Q: What chemical problem does this site pose for a binder?

A: The target is the starch-binding CBM20 domain of glucan 1,4-alpha-maltotetraohydrolase from Roseateles saccharophilus. Its surface mixes tryptophans with charged side chains and loops, so a binder must cover greasy rings while satisfying the polar groups beside them. All structures and outcomes here are computed by a model, and are plausible but unmeasured.

Q: The target sequence is: GGEGGLVNVNFRCDNGVTQMGDSVYAVGNVSQLGNWSPASAVRLTDTSSYPTWKGSIALPDGQNVEWKCLIRNEADATLVRQWQSGGNNQVQAAAGASTSGSF

The starting 63-residue minibinder is: DVEDIIIKILDGIMDFLIKLINILYKIGSPIAKAIIRLLNKIIQRLNTLYDAVEERKRRREAQ

Co-folded model of the target and the binder:
Amino acid sequence: GGEGGLVNVNFRCDNGVTQMGDSVYAVGNVSQLGNWSPASAVRLTDTSSYPTWKGSIALPDGQNVEWKCLIRNEADATLVRQWQSGGNNQVQAAAGASTSGSF
Amino acid sequence: DVEDIIIKILDGIMDFLIKLINILYKIGSPIAKAIIRLLNKIIQRLNTLYDAVEERKRRREAQ
Repeated sequence: GGEGGLVNVNFRCDNGVTQMGDSVYAVGNVSQLGNWSPASAVRLTDTSSYPTWKGSIALPDGQNVEWKCLIRNEADATLVRQWQSGGNNQVQAAAGASTSGSF
Repeated sequence: DVEDIIIKILDGIMDFLIKLINILYKIGSPIAKAIIRLLNKIIQRLNTLYDAVEERKRRREAQ
């Protein structure tokens, strides 16, 4: 394979209704998404279309990534409120790729 | 389908574990926090099972 650089992938989680102090995160099977650990998940910071949460996350170009939407407390990563139900979301990382899930 | 049933069972397990985490969080003791870390590791492994089940279904339907 080719040498892997990072490319920005657009993430969206729909129906992310949160209490004050909680946020929506992307968590998945690569180190850039915390290797399924809530503590290392990436917060989606664009709430301009709340309760849709969005963010851009750099992933290894060409990587097949599995992930879920996660609601957890911002201050205490052990306080998990909700995981997306059902099967994992999937995306192959490419510049400008988009991927989404929903609660 | 068998895969859909398995996914629903995993969802039930996940929901139970999250509820337990929230109870233990309110207790807040060092032992409770250690258990929470273990539960989060179990959840981490359960998420890998979701993908395996979905892959199995996808391969069967492609046949």

What does the mutation D51R do in the binder's second helix?

A: The start has no reliable pose, so D51's partners are unknown. Predicted affinity decreases, and with the candidate also unplaced, no contact explains why.

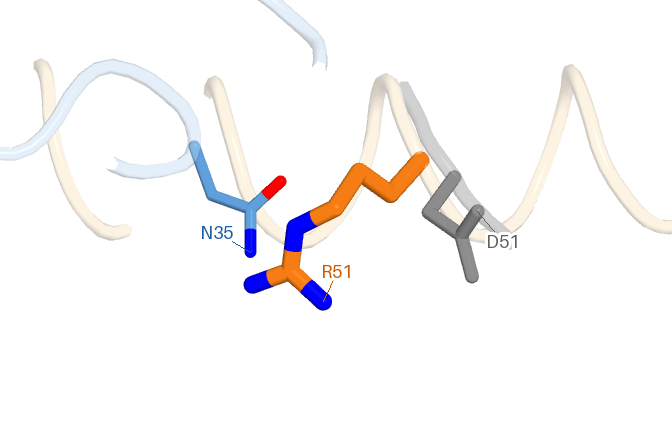
D51R near target N35, with the binders overlaid, the old side chain gray, the new one orange and target residues blue. In every panel, a dashed line is a polar contact in that particular model; only those that persist from model to model count as bonds in the text.

Q: And D51K?

A: It too is a poorer predicted binder than the start, again without a dependable pose. Positive charge may be unwelcome here.

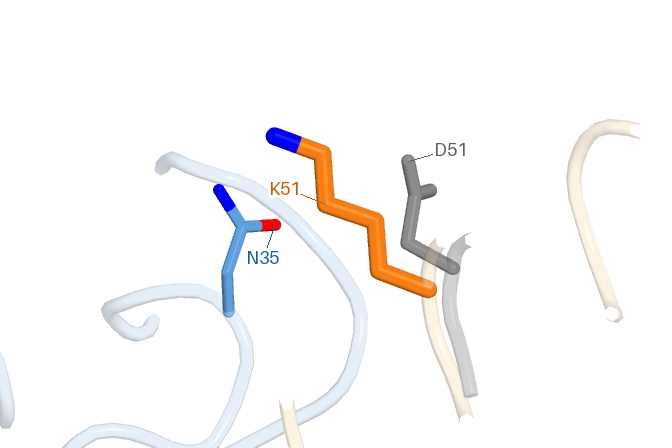
D51K near target N35, with the binders overlaid.

Q: What about I7T and Y25H in the first helix, with Q44F in the second?

A: The original residues have no trustworthy contacts. The combination is predicted to weaken binding, and its uncertain pose leaves the cause open.

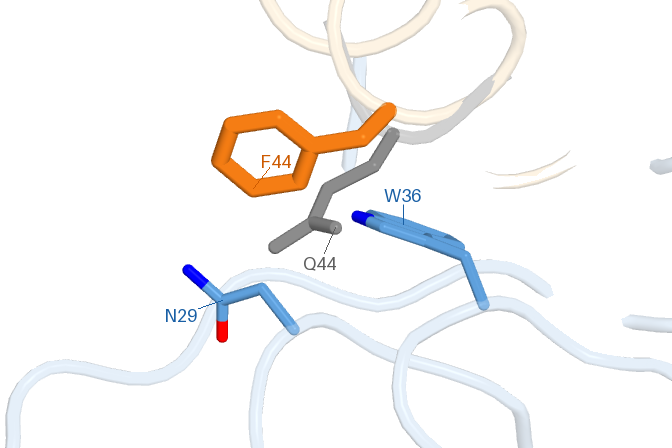
Q44F near target N29 and W36, with the binders overlaid.

Q: How does Y50Q, in the second helix, fare?

A: Y50's partners are likewise unknown. The mutation is predicted to be neutral and the pose stays unresolved, so the start remains the template, the best design so far.

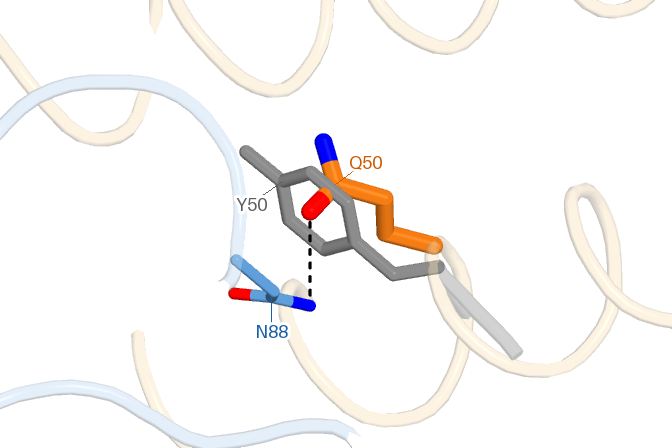
Y50Q near target N88, with the binders overlaid.

Q: What happens with K26P in the first helix?

A: K26 cannot be placed against the target. Predicted affinity increases greatly, and this candidate becomes the template. A defined pose appears, yet P26 makes no lasting target contact. Proline restricts the backbone and often ends helices, so it may help arrange the binder's fold.

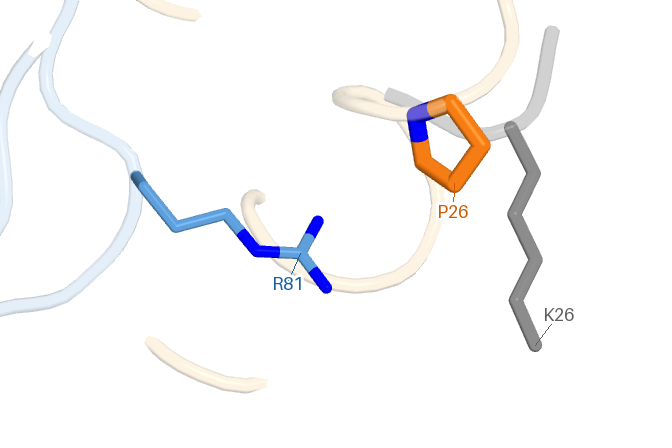
K26P near target R81, with the binders overlaid.

Q: From there, what do N22W, I43L and D51Y do?

A: In the first helix, N22 grazes target R81. In the second, I43 rests on target W83, while D51 hydrogen-bonds to target W36 and N88 and lies against W36 and the like-charged E66. The candidate is a far poorer predicted binder. W22 meets target R81 and hydrogen-bonds to Q82, and L43 still touches W83, but Y51 keeps only the E66 contact. Losing the aspartate's hydrogen bonds may matter, though no mutation is isolated.

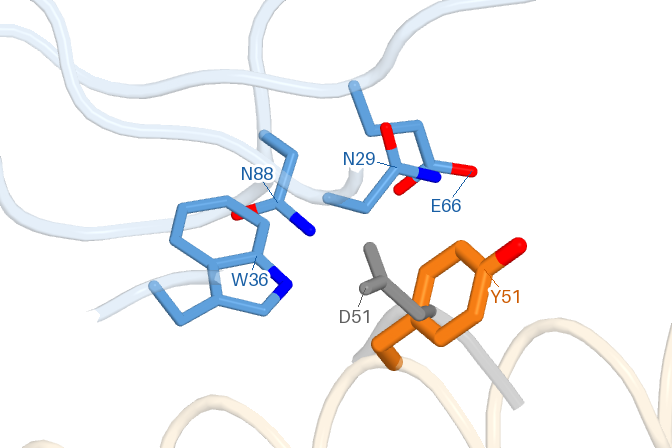
D51Y among target N29, W36, E66 and N88.

Q: What about N47I, in the second helix?

A: N47 lies against target W36 and hydrogen-bonds to K68, with a backbone hydrogen bond to N88. The mutation is predicted to be deleterious. Isoleucine touches target W36, K68 and W83, but its added packing probably fails to repay the lost polar interactions.

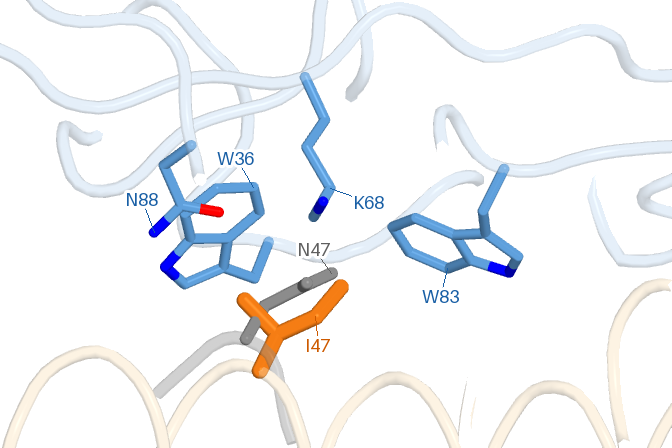
N47I among target W36, K68, W83 and N88.

Q: And I18N, in the first helix?

A: I18 sits against target W83 and S85. The mutation is predicted to strengthen binding and joins the template. N18 still touches W83 and now hydrogen-bonds to its backbone, while binder Y25 gains a hydrogen bond to target N73. The amide plausibly satisfies a backbone group that a hydrocarbon cannot.

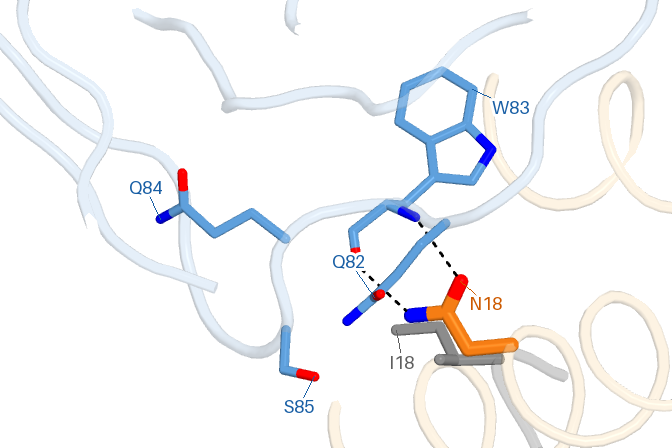
I18N beside target Q82, W83, Q84 and S85.

Q: What comes of N40L, Q44F and D51H, all in the second helix?

A: N40 touches target V80 and hydrogen-bonds to W83 and the T78 backbone. Q44 contacts target W36, P38 and W83, and D51 hydrogen-bonds to W36 and N88. Predicted affinity decreases sharply, and no reliable pose remains. Added bulk and lost hydrogen bonds could both contribute, but the mutations cannot be separated.

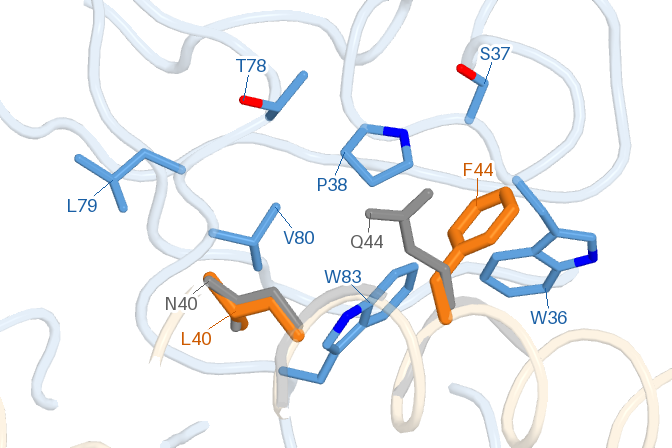
N40L and Q44F near target W36, P38, T78, V80 and W83, with the binders overlaid.

Q: How does N47W compare with the template?

A: N47 has its contacts with target W36, K68 and N88. Tryptophan is predicted to weaken binding greatly. It leans on target K68 and W83 without the asparagine's hydrogen bonds. Binder D11 gains a hydrogen bond to the target G86 backbone, but binder N22, Y25 and N40 lose theirs to R81, N73 and W83, respectively. The large ring may push the interface out of register.

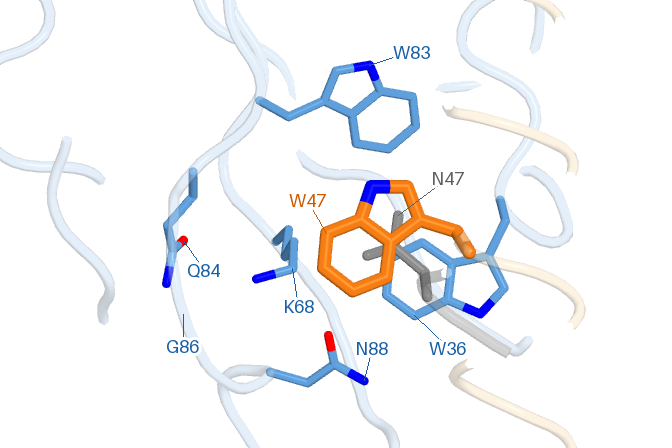
N47W among target W36, K68, W83 and N88.

Q: What about I21W, N40I and N47Y together?

A: I21, in the first helix, touches target R81. N40 engages target T78, V80 and W83, and N47 engages W36, K68 and N88. The set is predicted to be strongly deleterious, and the binder can no longer be placed with confidence. Crowding and lost polar contacts are possible causes, with no single mutation accountable.

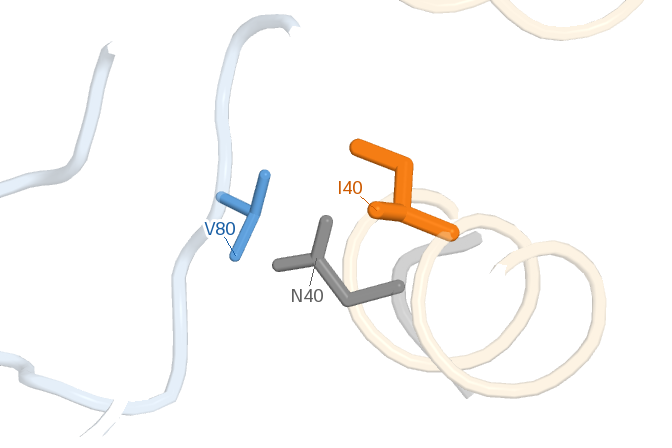
N40I near target V80, with the binders overlaid.

Q: And N40T, Y50R and E54K, along the second helix?

A: N40 has those same partners, and Y50 lies on target G86 and G87. E54 hydrogen-bonds to target Q90 but sits near the negative E66. This candidate is a better predicted binder and becomes the template. R50 and K54 both form salt bridges with target E66, while T40 nestles against P38 and V80 without the old hydrogen bonds. Binder D15 also gains contacts with target S85 and G86. Complementing E66's charge is a likely reason, though the credit belongs to the set.

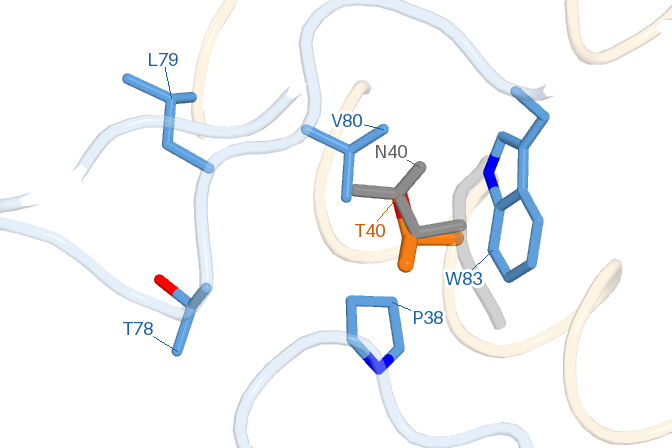
N40T among target P38, T78, V80 and W83.

Q: What does L20I do in the first helix?

A: L20 has no persistent target contact. Predicted affinity is essentially unchanged, and the template stays. I20 is also off the interface, which may explain this, although binder Y25 picks up target D22 and N73.

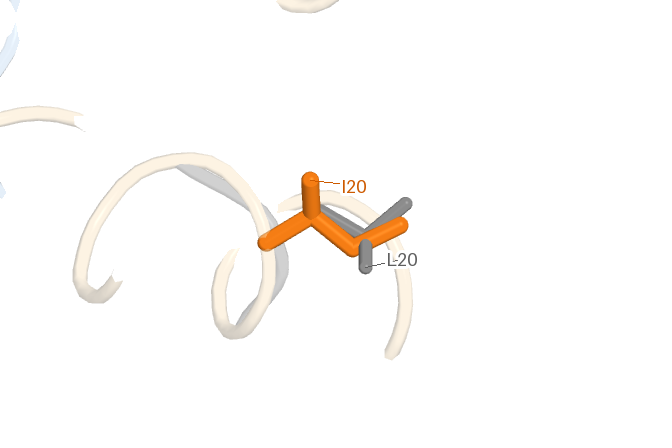
L20I, with no target residue near enough to draw.

Q: What if L20I comes with T40N and N47H?

A: L20 is off the interface, T40 touches target P38 and V80, and N47 now only rests on W36. The combination is predicted to be neutral and is not kept. N40 touches V80 and regains its hydrogen bond to W83, and H47 reaches target W36, K68 and W83. Small effects may cancel.

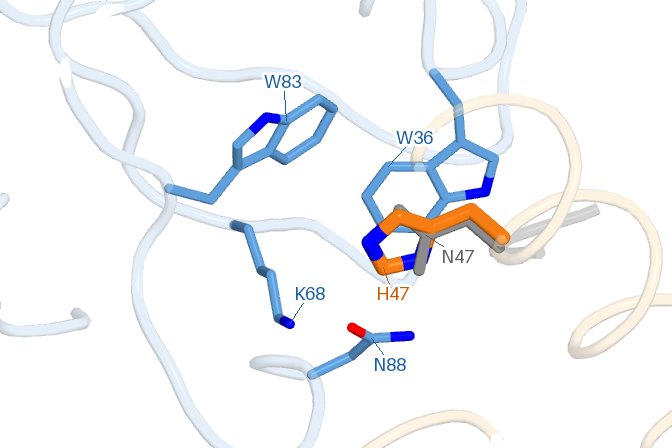
N47H in the combined candidate, among target W36, K68, W83 and N88.

Q: And N47H alone?

A: Again N47 touches only target W36. The mutation is predicted to be slightly beneficial and is kept. H47 spans target W36, K68 and W83. Isoleucine reaches the same residues on an earlier template yet fares worse, so histidine's advantage may lie in being polar as well as smaller than tryptophan. The result also hints that T40N offsets a small gain in the preceding candidate.

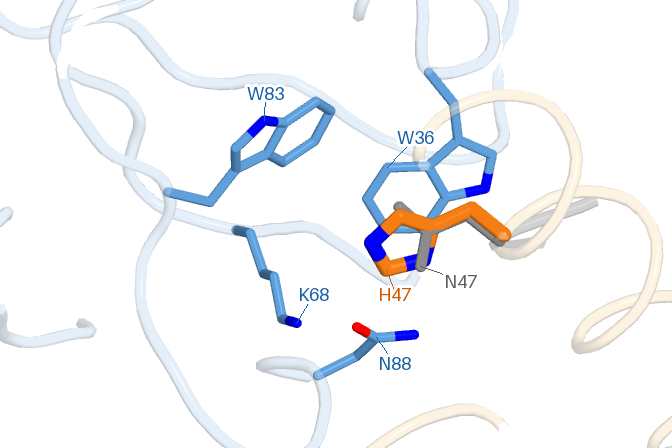
N47H alone, among target W36, K68, W83 and N88.

Q: Which design comes out best overall?

A: It carries I18N, K26P, N40T, N47H, Y50R and E54K, and is a far better predicted binder than the start, with a confidently modelled interface. Its sequence is: DVEDIIIKILDGIMDFLNKLINILYPIGSPIAKAIIRLLTKIIQRLHTLRDAVKERKRRREAQ

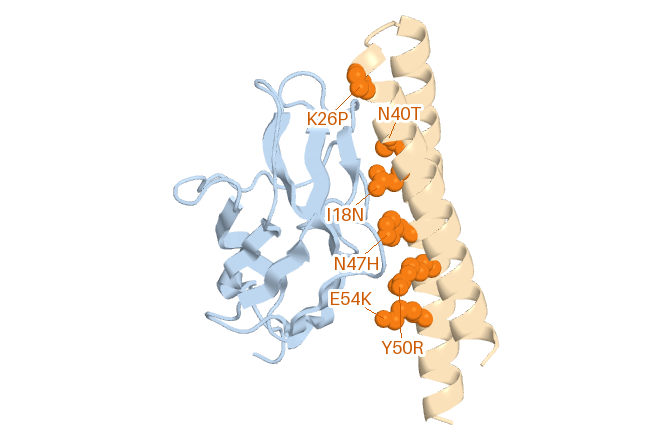
The final complex, with the target pale blue, the binder pale orange and side chains that differ from the start as orange spheres.

Q: So what does this target want from a binder?

A: Around target W36 and W83, the predictions favor modestly sized, mostly polar side chains: binder N18 bonding to the W83 backbone, I43, Q44 and H47 supplying packing, and D51 bonding to W36 despite nearby E66. Binder I21, Y25, I36 and T40 cover the target stretch from L79 to R81, with polar links from binder D15 to G86, N22 to R81 and R37 to D76. Positive residues at binder 50 and 54, favored together with T40, complement target E66, and proline at 26 appears to help indirectly.

The predictions disfavor isoleucine or tryptophan at binder 47 and, in the starting design, positive charge at 51. Less certainly, since those mutations come in groups, they also disfavor greasy replacements at 40 and 44 and aromatic rings at 51.